The target, a DOMON-like domain-containing protein from Bdellovibrio: MNLLQPFVRTPLTEQFKISSDLQRVSSEKIEITFQFSGPLHKIQWPDPLIIESRQDELWKTTCLEAFLGAGSEPKDSYIEINCSPNGNWNAYSFSSYREGMTPSAHITVRLKEKSIQDQNAVFKIELHSTQAIATACIGLTAVTEFTDGEKAYWALRHPKSTADFHDKNGWKT

The starting design, a minibinder of 67 residues: SADHTRAELKRIGREMLAQGMSYREAALRAAAEAIRSPEQAERLEEVRETMSDEDLRRRLERFLNSR

Here is the predicted structure of the unmutated complex.
């Protein structure tokens, strides 16, 4: 498990720890775990759904994310996945740093497990692809919307003076 | 169908169950009333073909018990 860092440390973000890990199950299947500790009632959790679906702009509310690629240079292509705590999801292909964004035709994302308790939450996300998934370089990130309307941006590292999850200098190799 | 609020969808779901509708059918009808996009409609059709009665029951119960 890797501890995620908030982009801005505040009295609110200090009350939480968020950790994440990526485990390859096979060339076409990956499991990502997010673990939260702290006063979870202060996080705005997206409403439960009867049926989840693919949806754009999930990052506007509390959202779990991962970035996957074979290389760490700005020219290298990569995948971004998003998973809402309510199970809505998306996956995007980028041809290079923030360029060529298109929905991925090969990747699906499923919220496999979810547990939210007073002080702890666990989310297990399954990625399945019809093609082999490169994980030589990975970003693990989260957006938290709090009940007071504030947002925090969590990542392995924050290499810039702005929150930028796509910056591969913040990823792990 | 007309747009429904979460409260209206819960009321509809509870009423269907109270009238003896199965959990599967109540879940599918409530989900149909919640559709807002072609992607959601396509997903519902897939669910009709592939999702078990127990999974649909659990999802409906979770929804009815949510805020």
């Amino acid at each position: 498990m890797n501890l995620l860092q908030p982009f801005v440390r505040t009295p609110l973000t200090e009350q939480f720890k968020i950790s994440s890990d990526l485990q390859r199950v096979s060339s076409e299947k990956i499991e990502i775990t997010f673990q939260f500790s702290g006063p979870l009632h202060k996080i705005q959790w997206p409403d439960p759904l009867i049926i989840e679906s693919r949806q754009d702009e999930l990052w506007k509310t509390t959202c779990l994310e991962a970035f996957l690629g074979a290389g760490s240079e700005p020219k290298d292509s990569y995948i971004e996945i998003n998973c809402s705590p309510n199970g809505n999801w998306n996956a995007y292909s980028f041809s290079s740093y923030r360029e060529g964004m298109t929905p991925s035709a090969h990747i699906t994302v499923r919220l496999k497990e979810k547990s939210i308790q007073d002080q702890n939450a666990v989310f297990k996300i399954e990625l399945h692809s019809t093609q082999a998934i490169a994980t030589a370089c990975i970003g693990l990130t989260a957006v938290t919307e709090f009940t007071d309307g504030e947002k925090a941006y969590w990542a392995l590292r924050h290499p810039k003076s702005t929150a930028d999850f796509h910056d591969k200098n913040g990823w792990k190799t | 169908s007309a747009d429904h609020t979460r409260a209206e969808l819960k009321r509809i779901g509870r009423e269907m169950l109270a009238q003896g509708m199965s959990y599967r059918e109540a879940a599918l009808r409530a989900a149909a009333e919640a559709i807002r996009s072609p992607e959601q409609a396509e997903r519902l059709e897939e669910v009709r073909e592939t999702m078990s009665d127990e999974d649909l029951r659990r999802r409906l119960e979770r929804f009815l018990n949510s805020r």

The site centered on a target loop running from Asp47 to Arg54, with the strand residues Trp89, Arg110 and Lys114 nearby. In this loop, the acidic Asp47 and Glu52 flanked a nonpolar run of Pro48, Leu49, Ile50 and Ile51. All structures and outcomes here were computed by a structure prediction model, and real binding may differ. Each candidate was made by editing the current lead, initially the starting design, and was compared with it.

The first candidate carried p.Ala31Ile in helix 2 and ranked about the same, so it was not kept. Alanine had touched target Ile50, while isoleucine also reached Ile51, as did binder Met51. Binder Arg6 lost a hydrogen bond and Arg62 its packing, both at target Pro48, perhaps offsetting the gain.

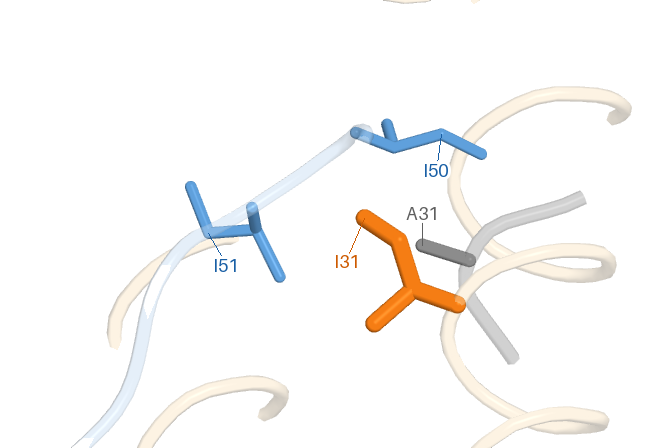
The p.Ala31Ile edit beside target Ile50 and Ile51, with the old side chain gray, the new one orange and target residues blue. Only one of the repeated predictions is pictured each time, with dashes for its possible hydrogen bonds; the text follows the consensus of the predictions, so the two can differ.

With p.Gln40Tyr in helix 3 and p.Arg59Thr in helix 4, the modelled interface deteriorated sharply. Gln40 had rested against target Ser53. Arg59 had lain against target Ile50, hydrogen-bonded to its backbone and formed a salt bridge with Glu52. The model could not place this candidate reliably, so its contacts were unknown, but a short, neutral threonine seemed unlikely to fill arginine's roles.

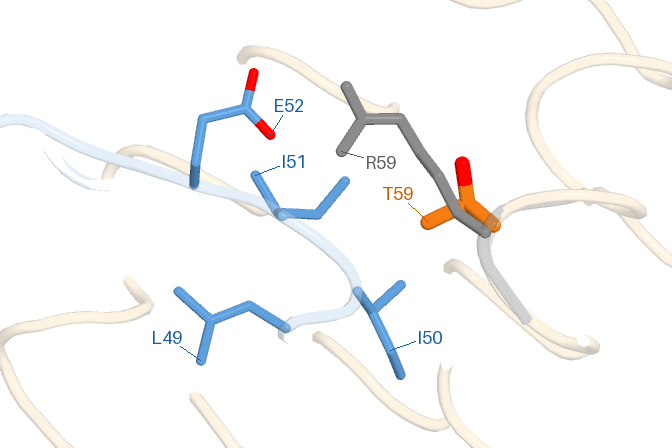
The p.Arg59Thr edit, overlaid on the lead's pose, with target Leu49 to Glu52.

The pairing of p.Arg6Asn in helix 1 with p.Ala27Val in helix 2 ranked worse. Arg6 had formed a salt bridge with target Asp47 and a hydrogen bond to the Pro48 backbone, while Ala27 had grazed target Ile50. No dependable binding mode emerged, and either lost charge and reach or added bulk could have been responsible.

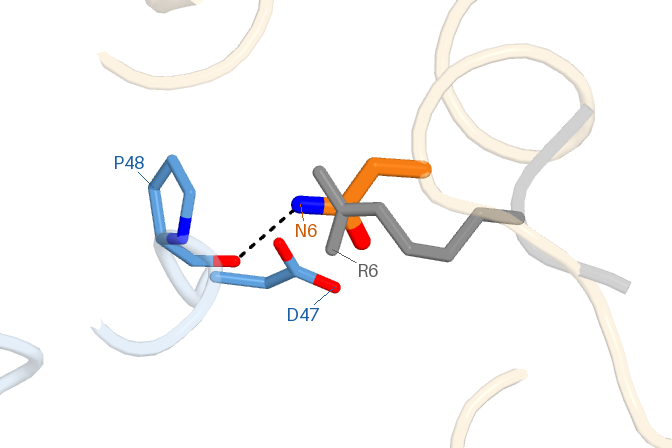
The p.Arg6Asn edit near target Asp47 and Pro48.

A candidate combining p.Ala27Asn, p.Ala31Pro and p.Gln40Trp was far less likely to bind, by the model. Both alanines had faced target Ile50, and Gln40 had met target Ser53. The new arrangement was uncertain. Proline may have distorted helix 2, although its effect could not be separated from those of the other edits.

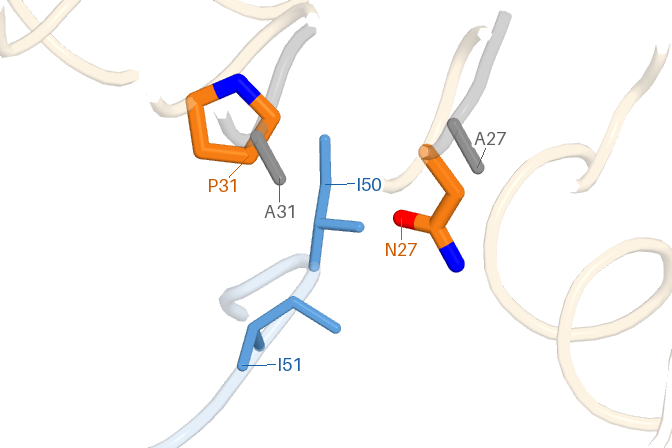
The p.Ala31Pro and p.Ala27Asn edits, overlaid on the lead's pose, with target Ile50 and Ile51.

On its own, p.Arg59Ile ranked far worse and left the binder's placement in doubt. Isoleucine offered nonpolar surface, but its side chain could neither pair with target Glu52 nor donate a hydrogen bond to the Ile50 backbone. This suggested that arginine's polar tip mattered.

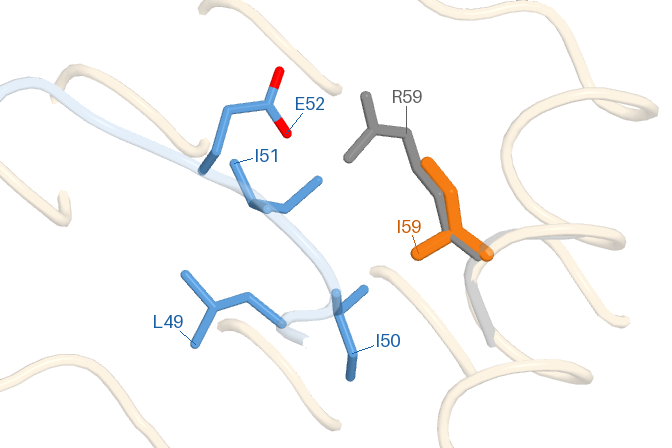
The p.Arg59Ile edit, overlaid on the lead's pose, with target Leu49 to Glu52.

The loop edit p.Ile35Val left the ranking essentially unchanged and was not retained. Neither side chain had a consistent contact with the target, so trimming one carbon apparently mattered little.

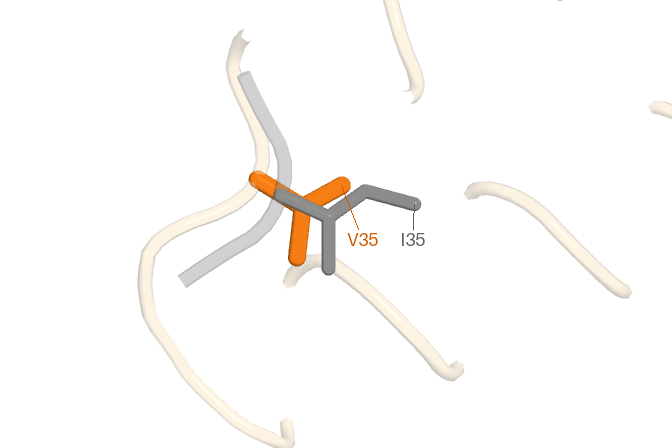
The p.Ile35Val edit, with no target residue near enough to show.

Together, p.Ala31Glu, p.Gln40Arg and p.Arg62Leu made the modelled interface deteriorate severely, and no trustworthy contacts remained to inspect. In helix 4, Arg62 had touched target Pro48 and hydrogen-bonded to the Leu49 backbone, a bond leucine's side chain could not make. Placing a charged glutamate beside target Ile50, or a larger arginine beside Ser53, may also have contributed.

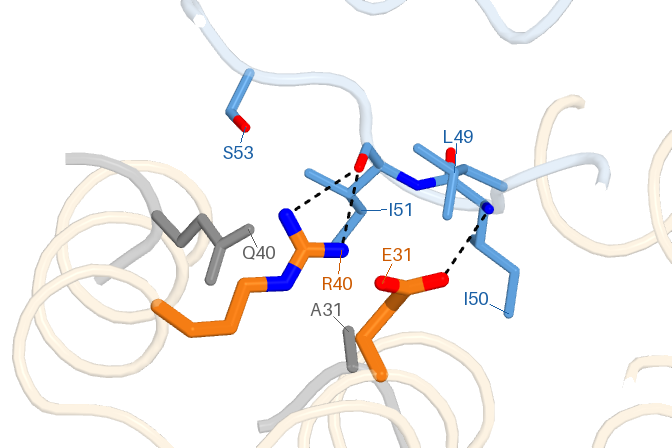
The p.Gln40Arg and p.Ala31Glu edits with target Leu49, Ile50, Ile51 and Ser53.

The p.Arg59Asp candidate was much less likely to bind, by the model. Its orientation was unresolved, but reversing the charge plausibly replaced attraction to target Glu52 with repulsion, besides removing the hydrogen bond donor for the Ile50 backbone.

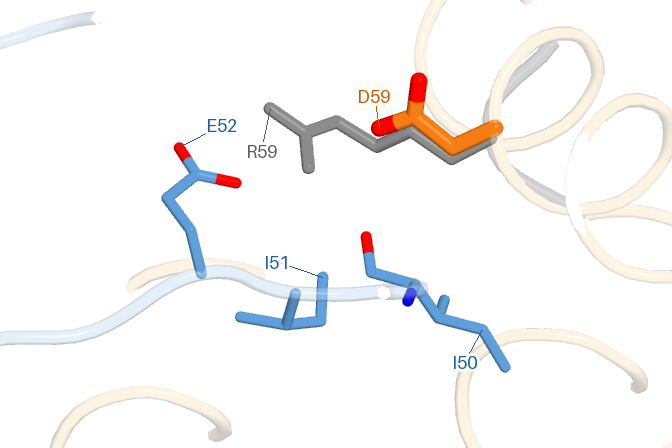
The p.Arg59Asp edit, overlaid on the lead's pose, with target Ile50, Ile51 and Glu52.

Combining p.Arg6Lys with p.Phe63Tyr in helix 4 left the ranking about level, and neither edit was kept. Lysine preserved the salt bridge to target Asp47 but not arginine's other contacts. Tyrosine retained phenylalanine's contact with target Ile50 and added Pro48 and Leu49. Elsewhere, binder Arg43 lost its salt bridge to target Glu52, and binder Arg59 and Arg62 lost some packing. Gains and losses may have balanced.

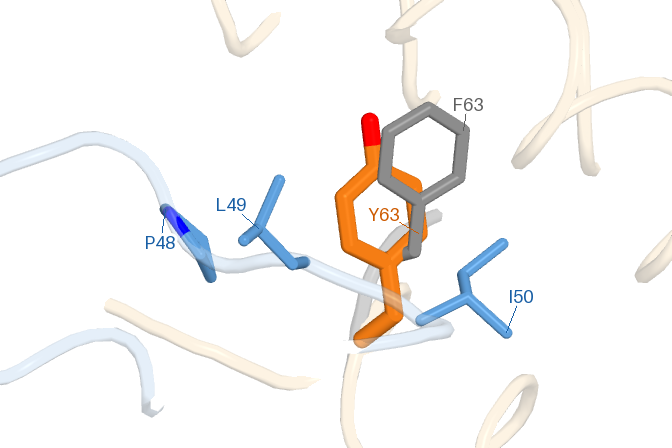
The p.Phe63Tyr edit beside target Pro48, Leu49 and Ile50.

In helix 3, p.Val47Ala ranked worse. Valine had leaned against target Ile51, and alanine was probably too short to do so, though the predicted complex was too uncertain to confirm this.

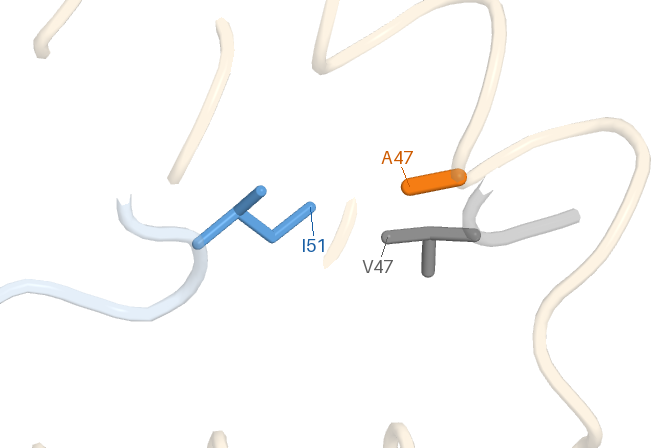
The p.Val47Ala edit beside target Ile51.

The edit p.Arg43Gly, a turn away on the same helix, ranked far worse and gave no reliable complex. Arg43 had lain against target Ile51 and Ser53 while pairing with Glu52. Glycine removed the whole side chain and may also have loosened the helix.

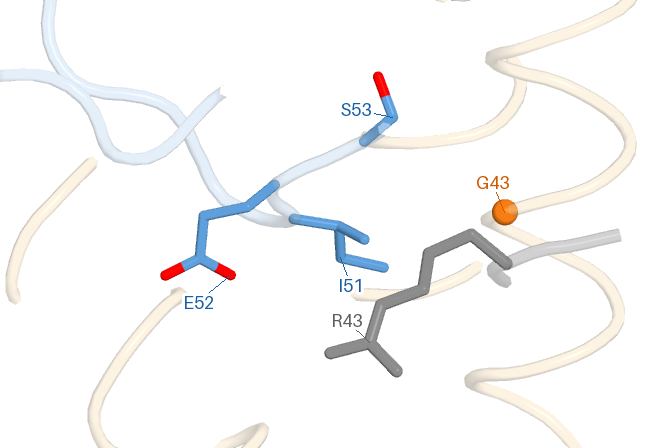
The p.Arg43Gly edit near target Ile51, Glu52 and Ser53.

When p.Arg43Glu accompanied p.Ser66Met in the terminal loop, the modelled interface deteriorated greatly. The new contacts could not be established. Repulsion from target Glu52, arginine's former partner, was a reasonable explanation, but replacing the small serine beside target Pro48 could also have played a part.

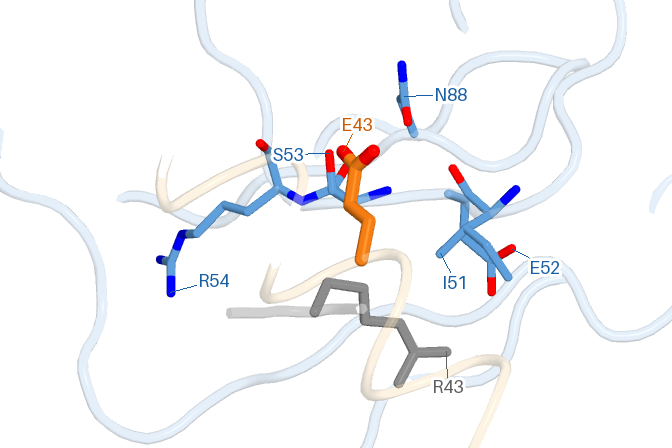
The p.Arg43Glu edit, overlaid on the lead's pose, with target Ile51 to Arg54 and Asn88.

With p.Arg59Tyr, the design was far less likely to bind, by the model, and had no well-defined position on the target. An aromatic ring thus did not replace arginine any more than threonine, isoleucine or aspartate had. All lacked the long, positive side chain that seemed necessary to engage both target Glu52 and the Ile50 backbone.

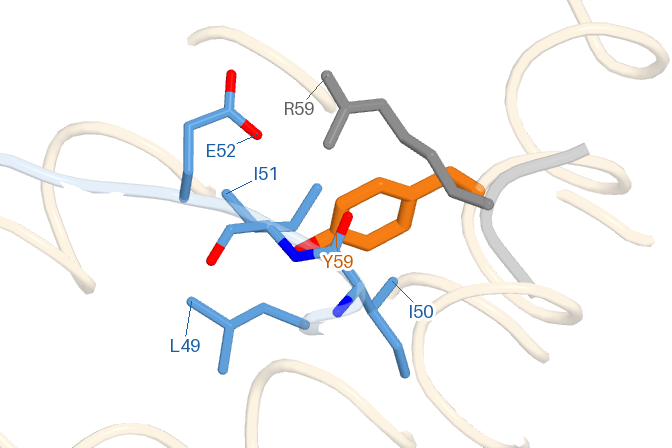
The p.Arg59Tyr edit, overlaid on the lead's pose, with target Leu49 to Glu52.

The p.Phe63Thr candidate ranked much worse and could not be positioned with confidence. Phenylalanine had covered target Ile50. Since tyrosine had been tolerated in an earlier pair of edits, the likely problem was the loss of a large ring.

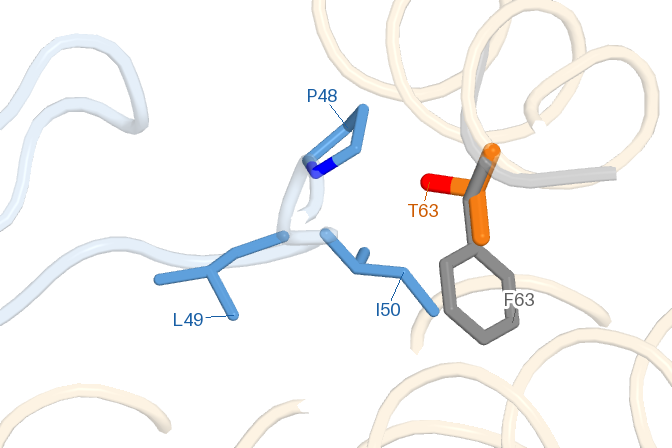
The p.Phe63Thr edit, overlaid on the lead's pose, with target Pro48, Leu49 and Ile50.

After p.Ala30Arg, p.Ala31Met and p.Ser66Trp, the modelled interface deteriorated, so the starting design remained the current lead. Ala30 had brushed target Ile50, Ala31 had sat against it, and Ser66 had met target Pro48. The larger replacements may have crowded the loop, but no dependable structure showed how.

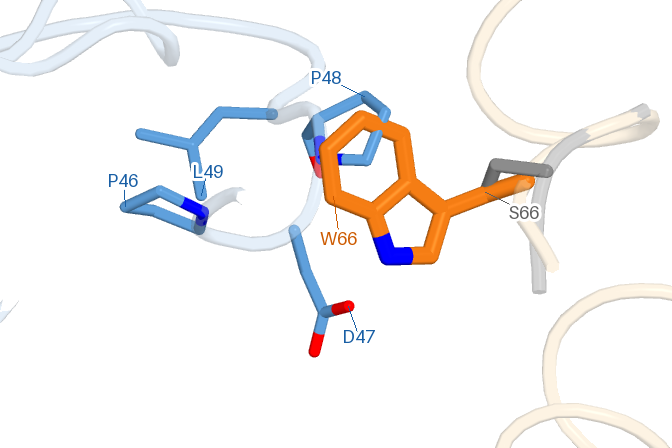
The p.Ser66Trp edit, overlaid on the lead's pose, with target Pro46 to Leu49.

The combination of p.Ser22Thr, p.Ala30Val and p.Ala31Ile ranked better and became the current lead. In helix 2, Val30 settled against target Ile50, and Ile31 reached both Ile50 and Ile51. Binder position 22, in a loop, made no lasting contact before or after. Binder Met51 and Arg59 also gained contact with target Ile51, while at target Pro48 binder Arg6 gained packing and Arg62 lost it. Fuller burial of the two target isoleucines probably helped. Because p.Ala31Ile alone had made little difference, at least one companion edit appeared necessary.

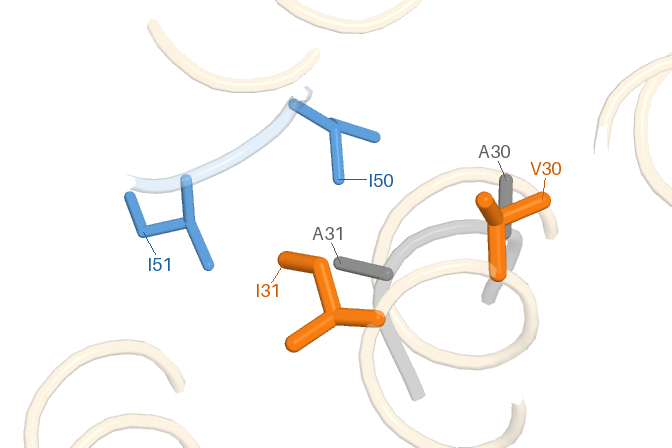
The p.Ala31Ile and p.Ala30Val edits beside target Ile50 and Ile51.

Adding p.Asp55Gln in helix 4 made the design far more likely to bind, by the model, and the edit was carried forward. Neither residue touched the target consistently, so direct contacts did not explain the result. Helix 3 contacts shifted: binder Glu39 gained a hydrogen bond to the target Arg54 backbone, and Gln40 gained packing against target Ile51 and Ser53. Binder Arg43 gave up contacts with target Ser53 and the Glu52 backbone, and Arg6 its packing against target Pro48. Removing a negative charge may have eased the approach to the acidic loop residues, but this was conjecture.

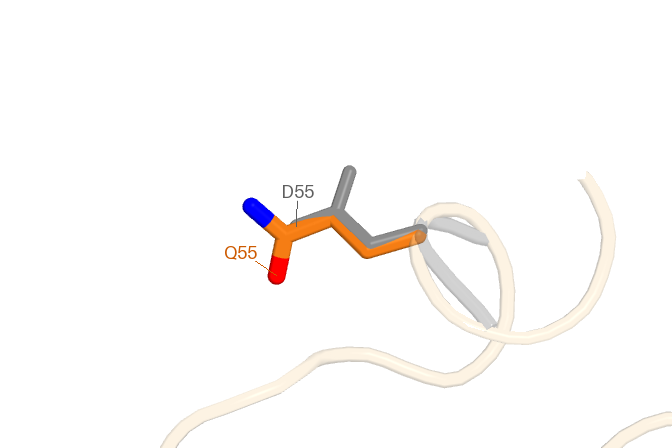
The p.Asp55Gln edit, with the old binder overlaid on the new pose and no target residue near enough to show.

With p.Leu44Ala and p.Val47Ile in helix 3, the modelled interface improved, and both edits entered the current lead. Ala44 only skimmed target Ile51, as leucine had. Val47 had by now lost regular contact with the target, whereas isoleucine lightly touched target Ile51 and Glu52. Binder Arg6 and Glu39 lost packing against target Asp47 and Arg54, respectively. These small changes did not clearly account for the gain, and neither edit was tested alone.

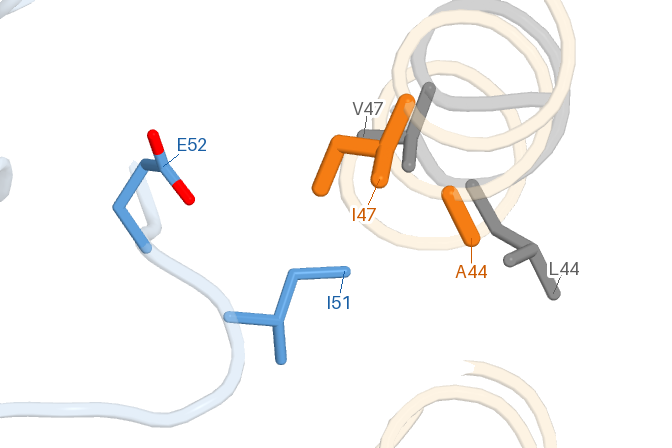
The p.Leu44Ala and p.Val47Ile edits near target Ile51 and Glu52.

The p.Arg62Met candidate ranked about the same as the current lead and was not kept. In that lead, Arg62 touched target Pro48 and hydrogen-bonded to the Lys114 backbone. Methionine packed against Lys114 instead, suggesting that the charge and hydrogen bond were dispensable in this setting.

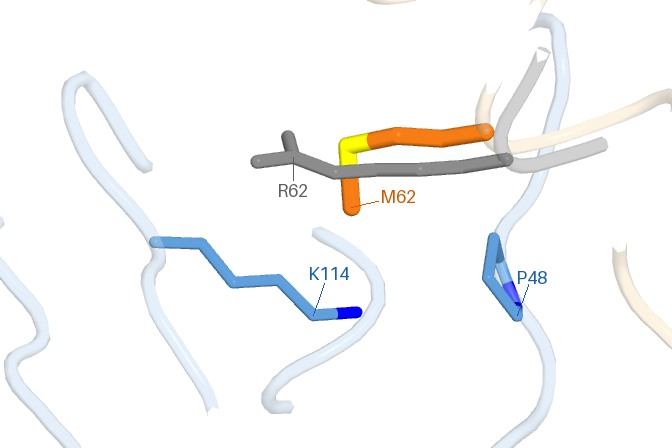
The p.Arg62Met edit near target Pro48 and Lys114.

The best design overall carried p.Ser22Thr, p.Ala30Val, p.Ala31Ile, p.Leu44Ala, p.Val47Ile and p.Asp55Gln. It ranked far better than the starting design, and its interface was predicted with confidence.

The final sequence: SADHTRAELKRIGREMLAQGMTYREAALRVIAEAIRSPEQAERAEEIRETMSDEQLRRRLERFLNSR

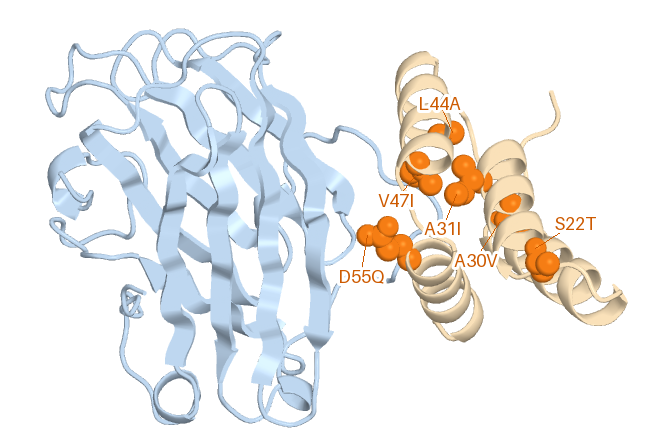
The final complex, with the target pale blue, the binder pale orange and side chains that differ from the start as orange spheres.

The predictions favored a binder that surrounded target Ile50 and Ile51 with nonpolar side chains and met Glu52 with positive charge. On the binder, this meant an aromatic ring at 63, valine at 30 together with isoleucine at 31, and arginines at 43 and 59, the latter also bonding to the target backbone. They also favored glutamine over aspartate at 55, and alanine at 44 paired with isoleucine at 47, for less clear reasons. Around this core in the final model, binder Arg6 and Glu39 hydrogen-bonded to the target backbone, while binder Glu46 and Arg67 formed salt bridges with target Arg110 and Asp47, respectively. The changes to avoid were replacing binder Arg43 or Arg59 and shrinking the side chains at 47 or 63. Proline or charged residues on the helix 2 face toward target Ile50 also looked unfavorable, although they were tried only alongside other edits.